Fitting a nanobody to a helical patch on a DUF2285 protein

A patch of helical surface poses an awkward chemical problem. Most of its backbone hydrogen bonds are already satisfied, so a binder must fit closely around the side chains and find whatever polar groups remain free. On this target, a DUF2285 domain-containing protein from Sphingomonadaceae, the site combined phenylalanine, valines and leucine with glutamines and arginines. The binder was a nanobody of 114 residues.

Target sequence: MPCTVFEVRRLAPEASVATRYDQQHFVTYARLLSAERAGADWREAASSILLCDVDRDPDGSRQCWESHLARAHWVVGA

Starting nanobody: QVQLVETGGGLVQPGGSLRLSCTASGFTFSPNLMTWYRQAPGKQRELVAVILTSTGVANYTDSVRGRFTISRDNTKNMVYLQMNSLKPEDTAVYYCNVVSNSSWGQGTQVTVSS

Backbone model:
């Protein structure tokens, strides 16, 4: 369904400055942080926010979720 | 205590413009992700726009991209939402928030109607 979203990579950046990828995914980051605060299961967040196929690739989906959530926290200074 | 006060809503004709303001306090304003949400009657609250306060870089959901602009003033701890080309489907109560905060202000009503 068309939301104009940029492709989510398996791993978020680890650069010491906000990258263009980060800027393109600020909505994604806000959704991940909100889901975490609400106590959402990581599988639900990975599938609905990051569009991971958790059933097909649970380990990759976990990595994707962990890296993007960690990046979201870094972006807001947590 | 996080406090968020939204102002600037009103009644406007389709195609018109409004500028919303959000006064924020009780948390580290920069760096942070500040957001605007909206809630239409009978619908769930939905994200509209996000801004990283340290850089001013923003992103939007597709329903408002190209029509709405989020901005901030770090000296005043304020966030703005400039809404142009308004449509009846933009009618909602608009709320600002900081990411991960679970409390909401009163919001400001935007009504787009002829």

All structures and binding outcomes described here were computed, and none was measured. Residues are numbered sequentially along each chain, not by an antibody scheme.

In the starting model, the nanobody's CDR1 loop lay against target Phe26, Val75 and Val76. CDR2 covered target Gln23, Phe26 and Val27, while CDR3 reached target Ala30, Leu33 and Arg37. Each variant was made from, and compared with, the incumbent, meaning the best design up to that point.

The first variant put leucine in place of the binder's Val57, a CDR2 residue resting on target Gln23 and Phe26. In summary, the swap was a predicted improvement, and the variant became the incumbent. Leucine kept the same partners, and the backbone of neighbouring Ala58 gained a hydrogen bond to target Gln23. Leucine branches farther from the backbone than valine, which may have let the loop settle closer.

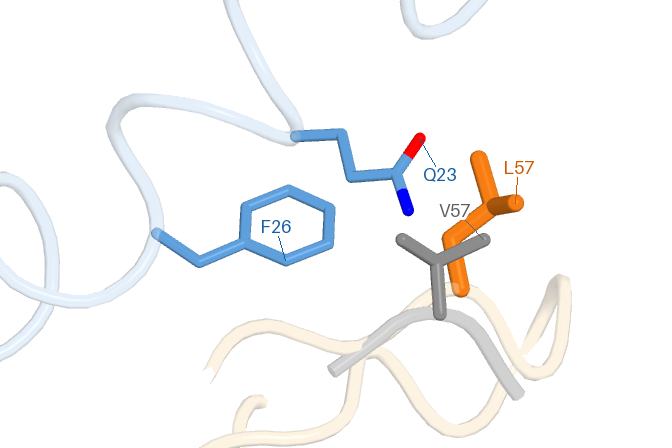
Leucine in place of Val57 beside target Gln23 and Phe26, with the old side chain gray, the new one orange and the target's residues blue. These views use one predicted model apiece and draw its polar contacts as dashes; a bond that most other predictions lack is treated as absent in the text.

Next came serine in place of the binder's Leu33, which sat in CDR1 against target Phe26, Val75 and Val76. Following this swap, the complex showed severely impaired binding in the prediction. No reliable arrangement of the pair emerged. A small polar side chain probably left this greasy surface uncovered.

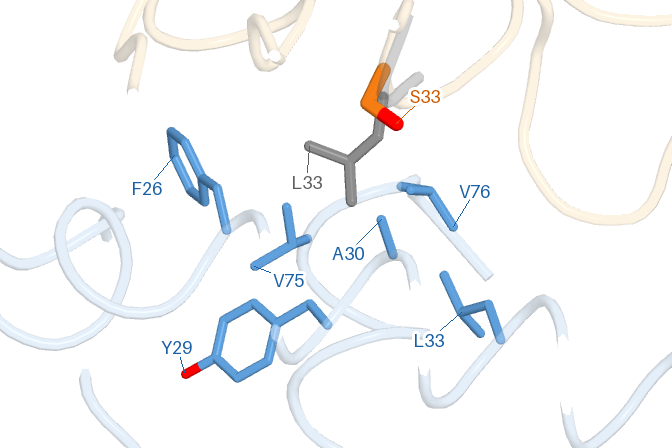
Serine in place of binder Leu33, laid onto the earlier pose near target Phe26, Val75 and Val76.

Histidine was then tried in place of the binder's Leu57, which touched target Gln23 and Phe26. The computed verdict was reduced binding, and leucine stayed. Histidine met the same residues, and binder Val50 and Asn59 picked up contacts with target Ala30 and Val27, respectively, but the hydrogen bond from Ala58 disappeared. A flat, polar ring seemed a poorer match here.

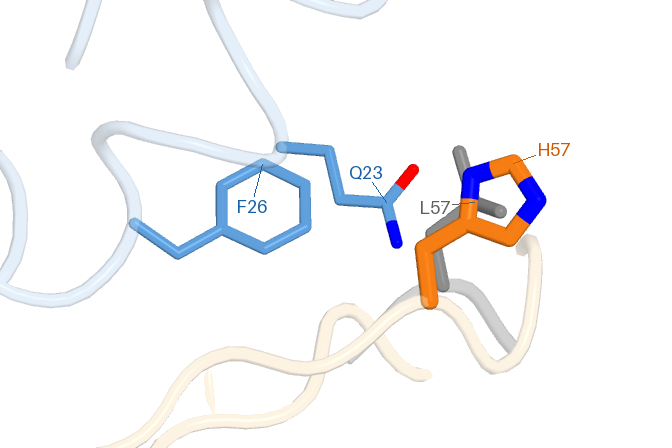
Histidine in place of Leu57, with target Gln23 and Phe26.

One variant combined asparagine in place of the binder's Leu33 with tyrosine in place of its CDR2 residue Leu52. Both leucines had touched target Phe26 and Val75, and Leu33 also met Val76. Relative to the incumbent, this was predicted to be a far poorer binder, and its placement was uncertain. Added polarity at 33 or added bulk at 52 could have been responsible, but the pairing left the blame unassigned.

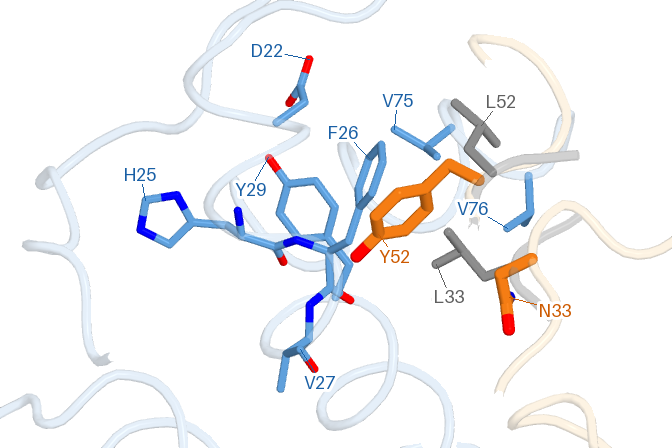
Asparagine in place of binder Leu33 and tyrosine in place of Leu52, laid onto the earlier pose near target Phe26, Val75 and Val76.

Elsewhere in CDR1, leucine went in place of the binder's Pro31, which lay against target Val76. Per the model, this probably impaired recognition badly, and no dependable complex was found. Proline restricts its own backbone, so its removal may have loosened the shape of the loop.

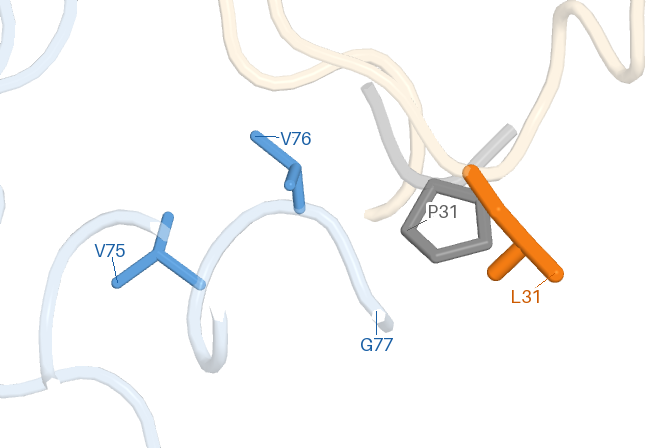
Leucine in place of Pro31, with target Val75, Val76 and Gly77.

Tyrosine in place of the binder's Leu33 brought a phenol ring to the position facing target Phe26, Val75 and Val76. The predicted result amounted to a major setback. The model could not place the nanobody with any assurance. The ring's size or its hydroxyl, which is costly to bury without a partner, might have been at fault, and this variant alone could not distinguish them.

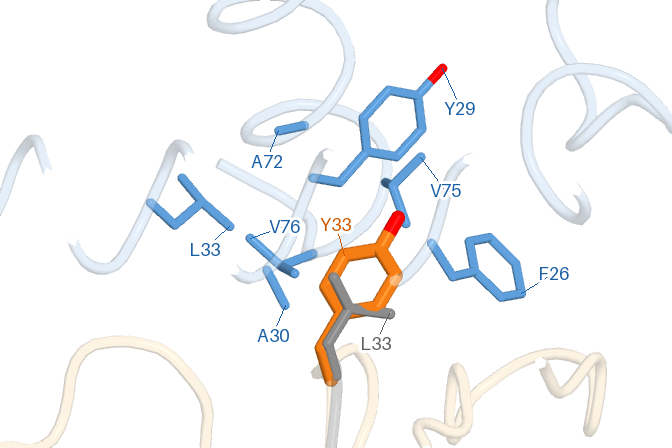
Tyrosine in place of binder Leu33, laid onto the earlier pose near target Phe26, Tyr29, Val75 and Val76.

Back in CDR2, phenylalanine was put in place of the binder's Leu57, the neighbour of target Gln23 and Phe26. After the swap, modelled binding was impaired, so the incumbent stood. The ring touched those same residues, and the contacts did not explain the decline. Taken with histidine, it suggested that rings of this flat kind fitted less well.

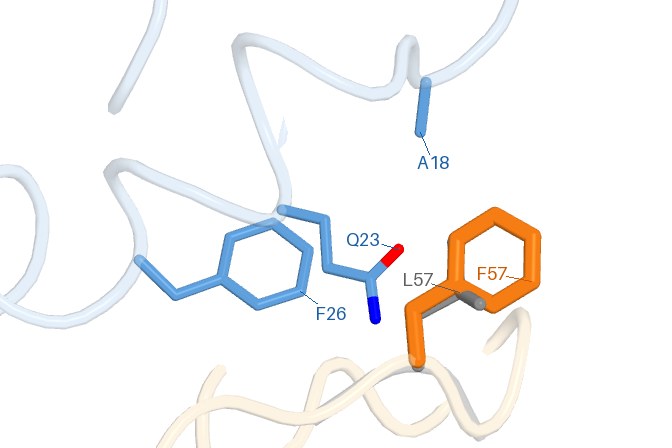
Phenylalanine in place of Leu57, with target Ala18, Gln23 and Phe26.

Another variant had threonine in place of the binder's Asn59, a CDR2 residue that in the incumbent hydrogen-bonded to the backbone of target Gln23 and Gln24. The prediction's verdict was weaker binding. Threonine leaned on target Phe26 and made neither bond. Its hydroxyl sits closer to the main chain than asparagine's amide and probably could not do the same job.

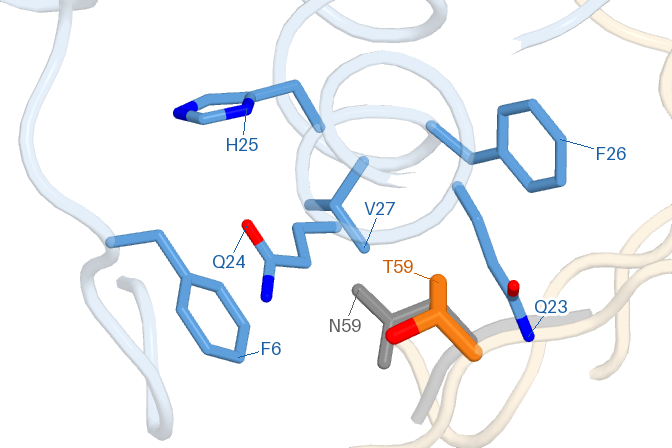
Threonine in place of Asn59, with target Gln23, Gln24, Phe26 and Val27.

Isoleucine in place of the binder's Leu57 changed only the branching of the side chain beside target Gln23 and Phe26. Compared with the incumbent, it made a poorer predicted binder. Those contacts survived, but Ala58 lost its hydrogen bond to target Gln23. That bond had also been absent with valine, suggesting that a branch at the beta carbon, next to the backbone, hindered it.

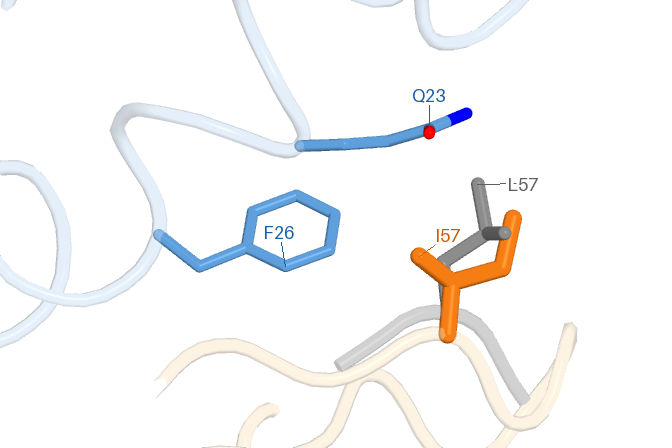
Isoleucine in place of Leu57, with target Gln23 and Phe26.

The same exchange was made in CDR1, with isoleucine in place of the binder's Leu33, against target Phe26, Val75 and Val76. According to the model, recognition probably suffered greatly, and no trustworthy binding geometry remained. Since the two side chains are alike in size and greasiness, shape was the likely cause.

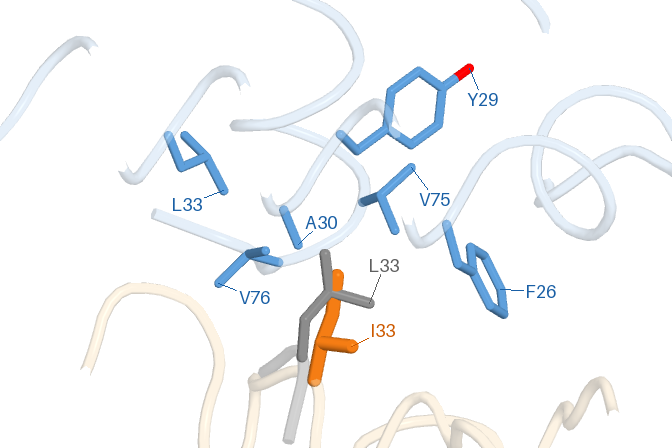
Isoleucine in place of binder Leu33, laid onto the earlier pose near target Phe26, Val75 and Val76.

In CDR3, threonine was put in place of the binder's Ser102, which had no consistent contact with the target. In sum, this was a computed improvement, and Thr102 joined Leu57 in the new incumbent. Threonine only grazed target Arg37. Its extra methyl group may have offered a little surface to the arginine or steadied the loop, though so faint a contact was a thin explanation.

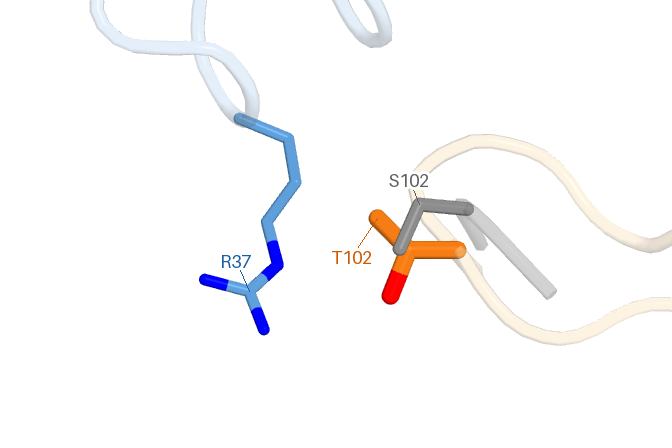
Threonine in place of Ser102, with target Arg37.

Phenylalanine was then placed at the position of the binder's Leu33, still in contact with target Phe26, Val75 and Val76. Following the swap, the complex showed greatly improved predicted binding, and the variant took over as incumbent. The ring kept leucine's partners and extended to target Tyr29, Ala30 and Leu33. Binder Asn59 also gained packing against target Gln23, and framework Thr61 against Val27. The ring apparently filled the nonpolar hollow more completely. That pointed to the hydroxyl, whether through its polarity or its extra length, as tyrosine's earlier problem.

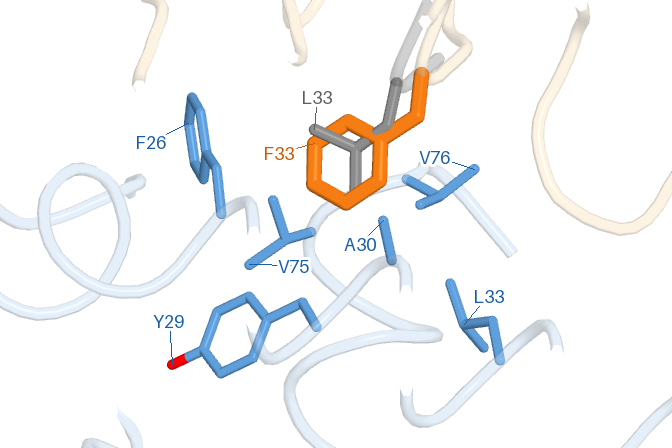
Phenylalanine in place of binder Leu33, with target Phe26, Tyr29, Ala30, Leu33, Val75 and Val76.

Proline in place of the binder's Leu57 closed a small ring at the spot next to target Gln23 and Phe26. The modelled verdict was essentially unchanged binding, and leucine was retained. Proline touched both residues too. Like leucine, it is nonpolar, not aromatic and not forked at the beta carbon, which may be what this position preferred.

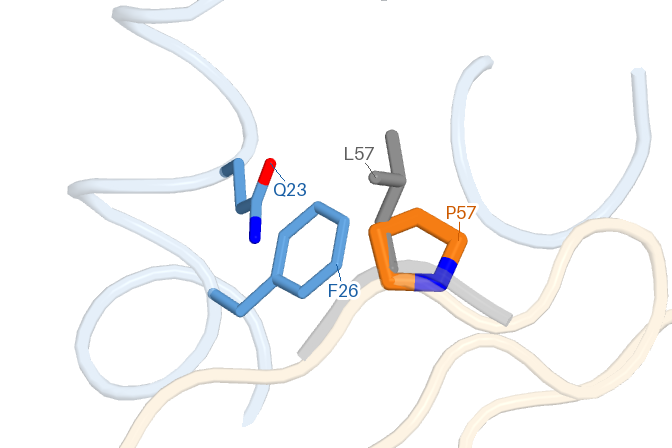
Proline in place of Leu57, with target Gln23 and Phe26.

Threonine in place of the binder's Asn59 was tried on the current incumbent, where the asparagine both lay against target Gln23 and Gln24 and hydrogen-bonded to their backbone. Relative to that design, the variant was predicted to bind far more poorly. Threonine only touched Gln23, and the nanobody shifted. Binder Pro31 gained contact with target Val76, but Phe33 lost Tyr29 and Val75, and Leu57 lost Gln23. The amide's bonds seemed to help position the whole interface.

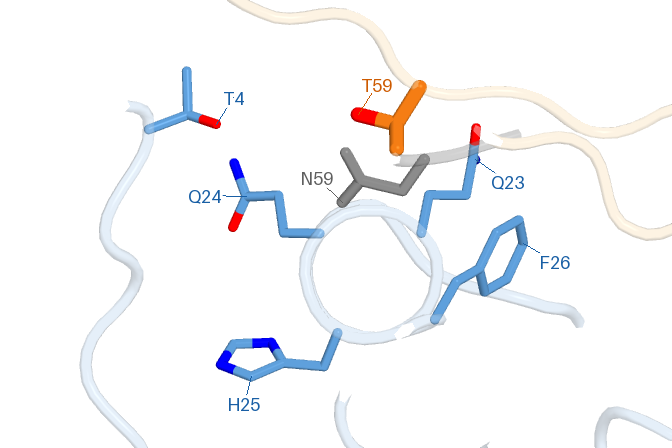
Threonine in place of Asn59, with target Gln23, Gln24, His25 and Phe26.

Leucine in place of the binder's Pro31 was also revisited, now that the proline only brushed target Val76 and Gly77. Per the model, recognition was probably much impaired. Leucine just reached Val76. So little contact was at stake that loop conformation remained the more plausible reason.

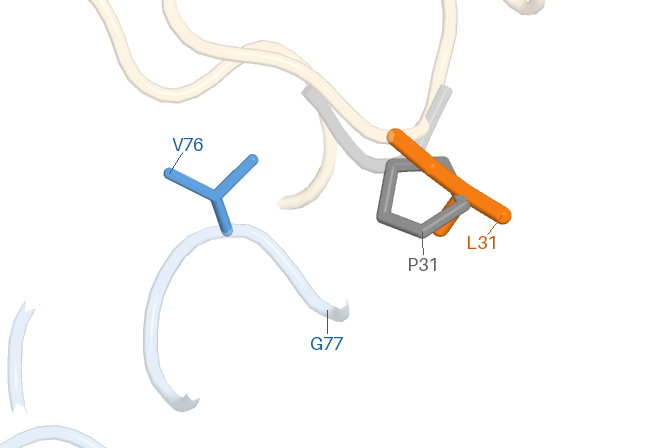
Leucine in place of Pro31, with target Val76 and Gly77.

Two swaps then came together, methionine in place of the binder's Phe33 and valine in place of its Leu52. The phenylalanine had spanned target Phe26, Tyr29, Ala30, Leu33, Val75 and Val76, and the leucine had touched Phe26 and Val75. The pair added up to a predicted improvement, and both entered the incumbent.

Methionine contacted only target Ala30, and valine only Phe26. Binder Asn59 traded its packing on target Gln23 and Gln24 for Phe26 while keeping its hydrogen bonds, and binder Ser100 stopped resting on target Arg37. Meanwhile, binder Asn32 formed a backbone-to-backbone hydrogen bond with target Val76. Slimmer side chains may have let CDR1 approach closely enough for that bond, but neither swap could be credited alone.

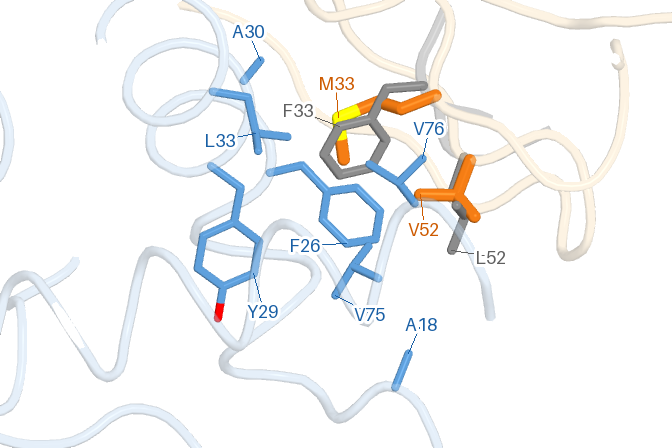
Methionine in place of Phe33 and valine in place of Leu52, with target Phe26, Ala30, Val75 and Val76.

Within CDR1, tryptophan in place of the binder's Pro31 was paired with isoleucine in place of its Met33. The old residues had touched target Gly77 and Ala30, respectively. Following these swaps, computed binding fell sharply, and the model offered no credible complex. Losing the proline and introducing this isoleucine had each fared badly before, so either could have sufficed.

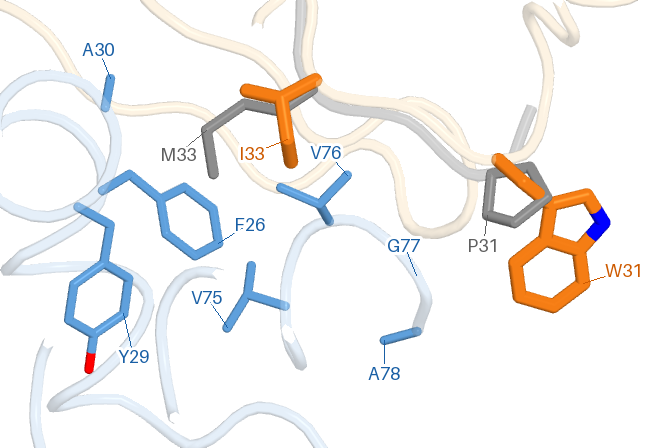
Tryptophan in place of Pro31 and isoleucine in place of Met33, laid onto the earlier pose near target Ala30, Val76 and Gly77.

Isoleucine was put in place of the binder's Thr102, which by now rested on target Arg37. The verdict was roughly unchanged predicted binding, and threonine stayed. Isoleucine kept that contact, and binder Ser100 regained packing on the arginine. The hydroxyl therefore seemed dispensable, and extra carbon brought no clear benefit.

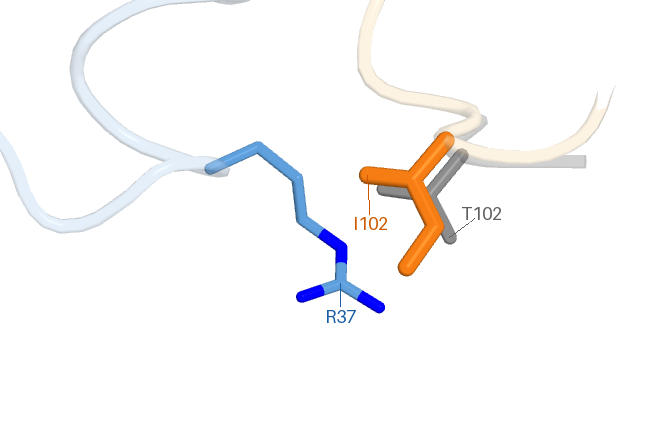
Isoleucine in place of Thr102, with target Arg37.

The best design overall carried Met33, Val52, Leu57 and Thr102. It was predicted to bind far better than the starting nanobody, with a confidently modelled interface.

Final nanobody: QVQLVETGGGLVQPGGSLRLSCTASGFTFSPNMMTWYRQAPGKQRELVAVIVTSTGLANYTDSVRGRFTISRDNTKNMVYLQMNSLKPEDTAVYYCNVVSNTSWGQGTQVTVSS

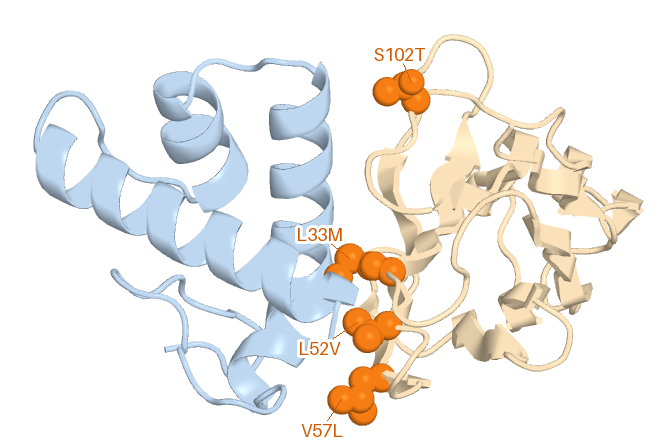
The whole final complex, with the target pale blue, the binder pale orange and the side chains that differ from the start as orange spheres.

The predictions favored a nonpolar core secured by backbone hydrogen bonds. Binder Leu47, Val50, Val52 and Leu57 covered target Phe26 and Val27 between them, while Val99 met target Ala30, Leu33 and Val76. Around these, binder Asn59 bonded to the target's backbone at Gln23 and Gln24, Asn32 at Val76, Ser54 at Ala78 and Ser100 at Leu33.

At binder position 33, the predictions favored a nonpolar side chain without beta branching, either phenylalanine or, paired with Val52, methionine, and they disfavored serine, tyrosine and isoleucine. Position 57 did best with leucine or proline, and less well with aromatic or beta-branched residues. Position 102 accepted threonine or isoleucine beside target Arg37. The models also argued against giving up the binder's Pro31 or the amide of its Asn59, since every variant that did so was predicted to bind worse.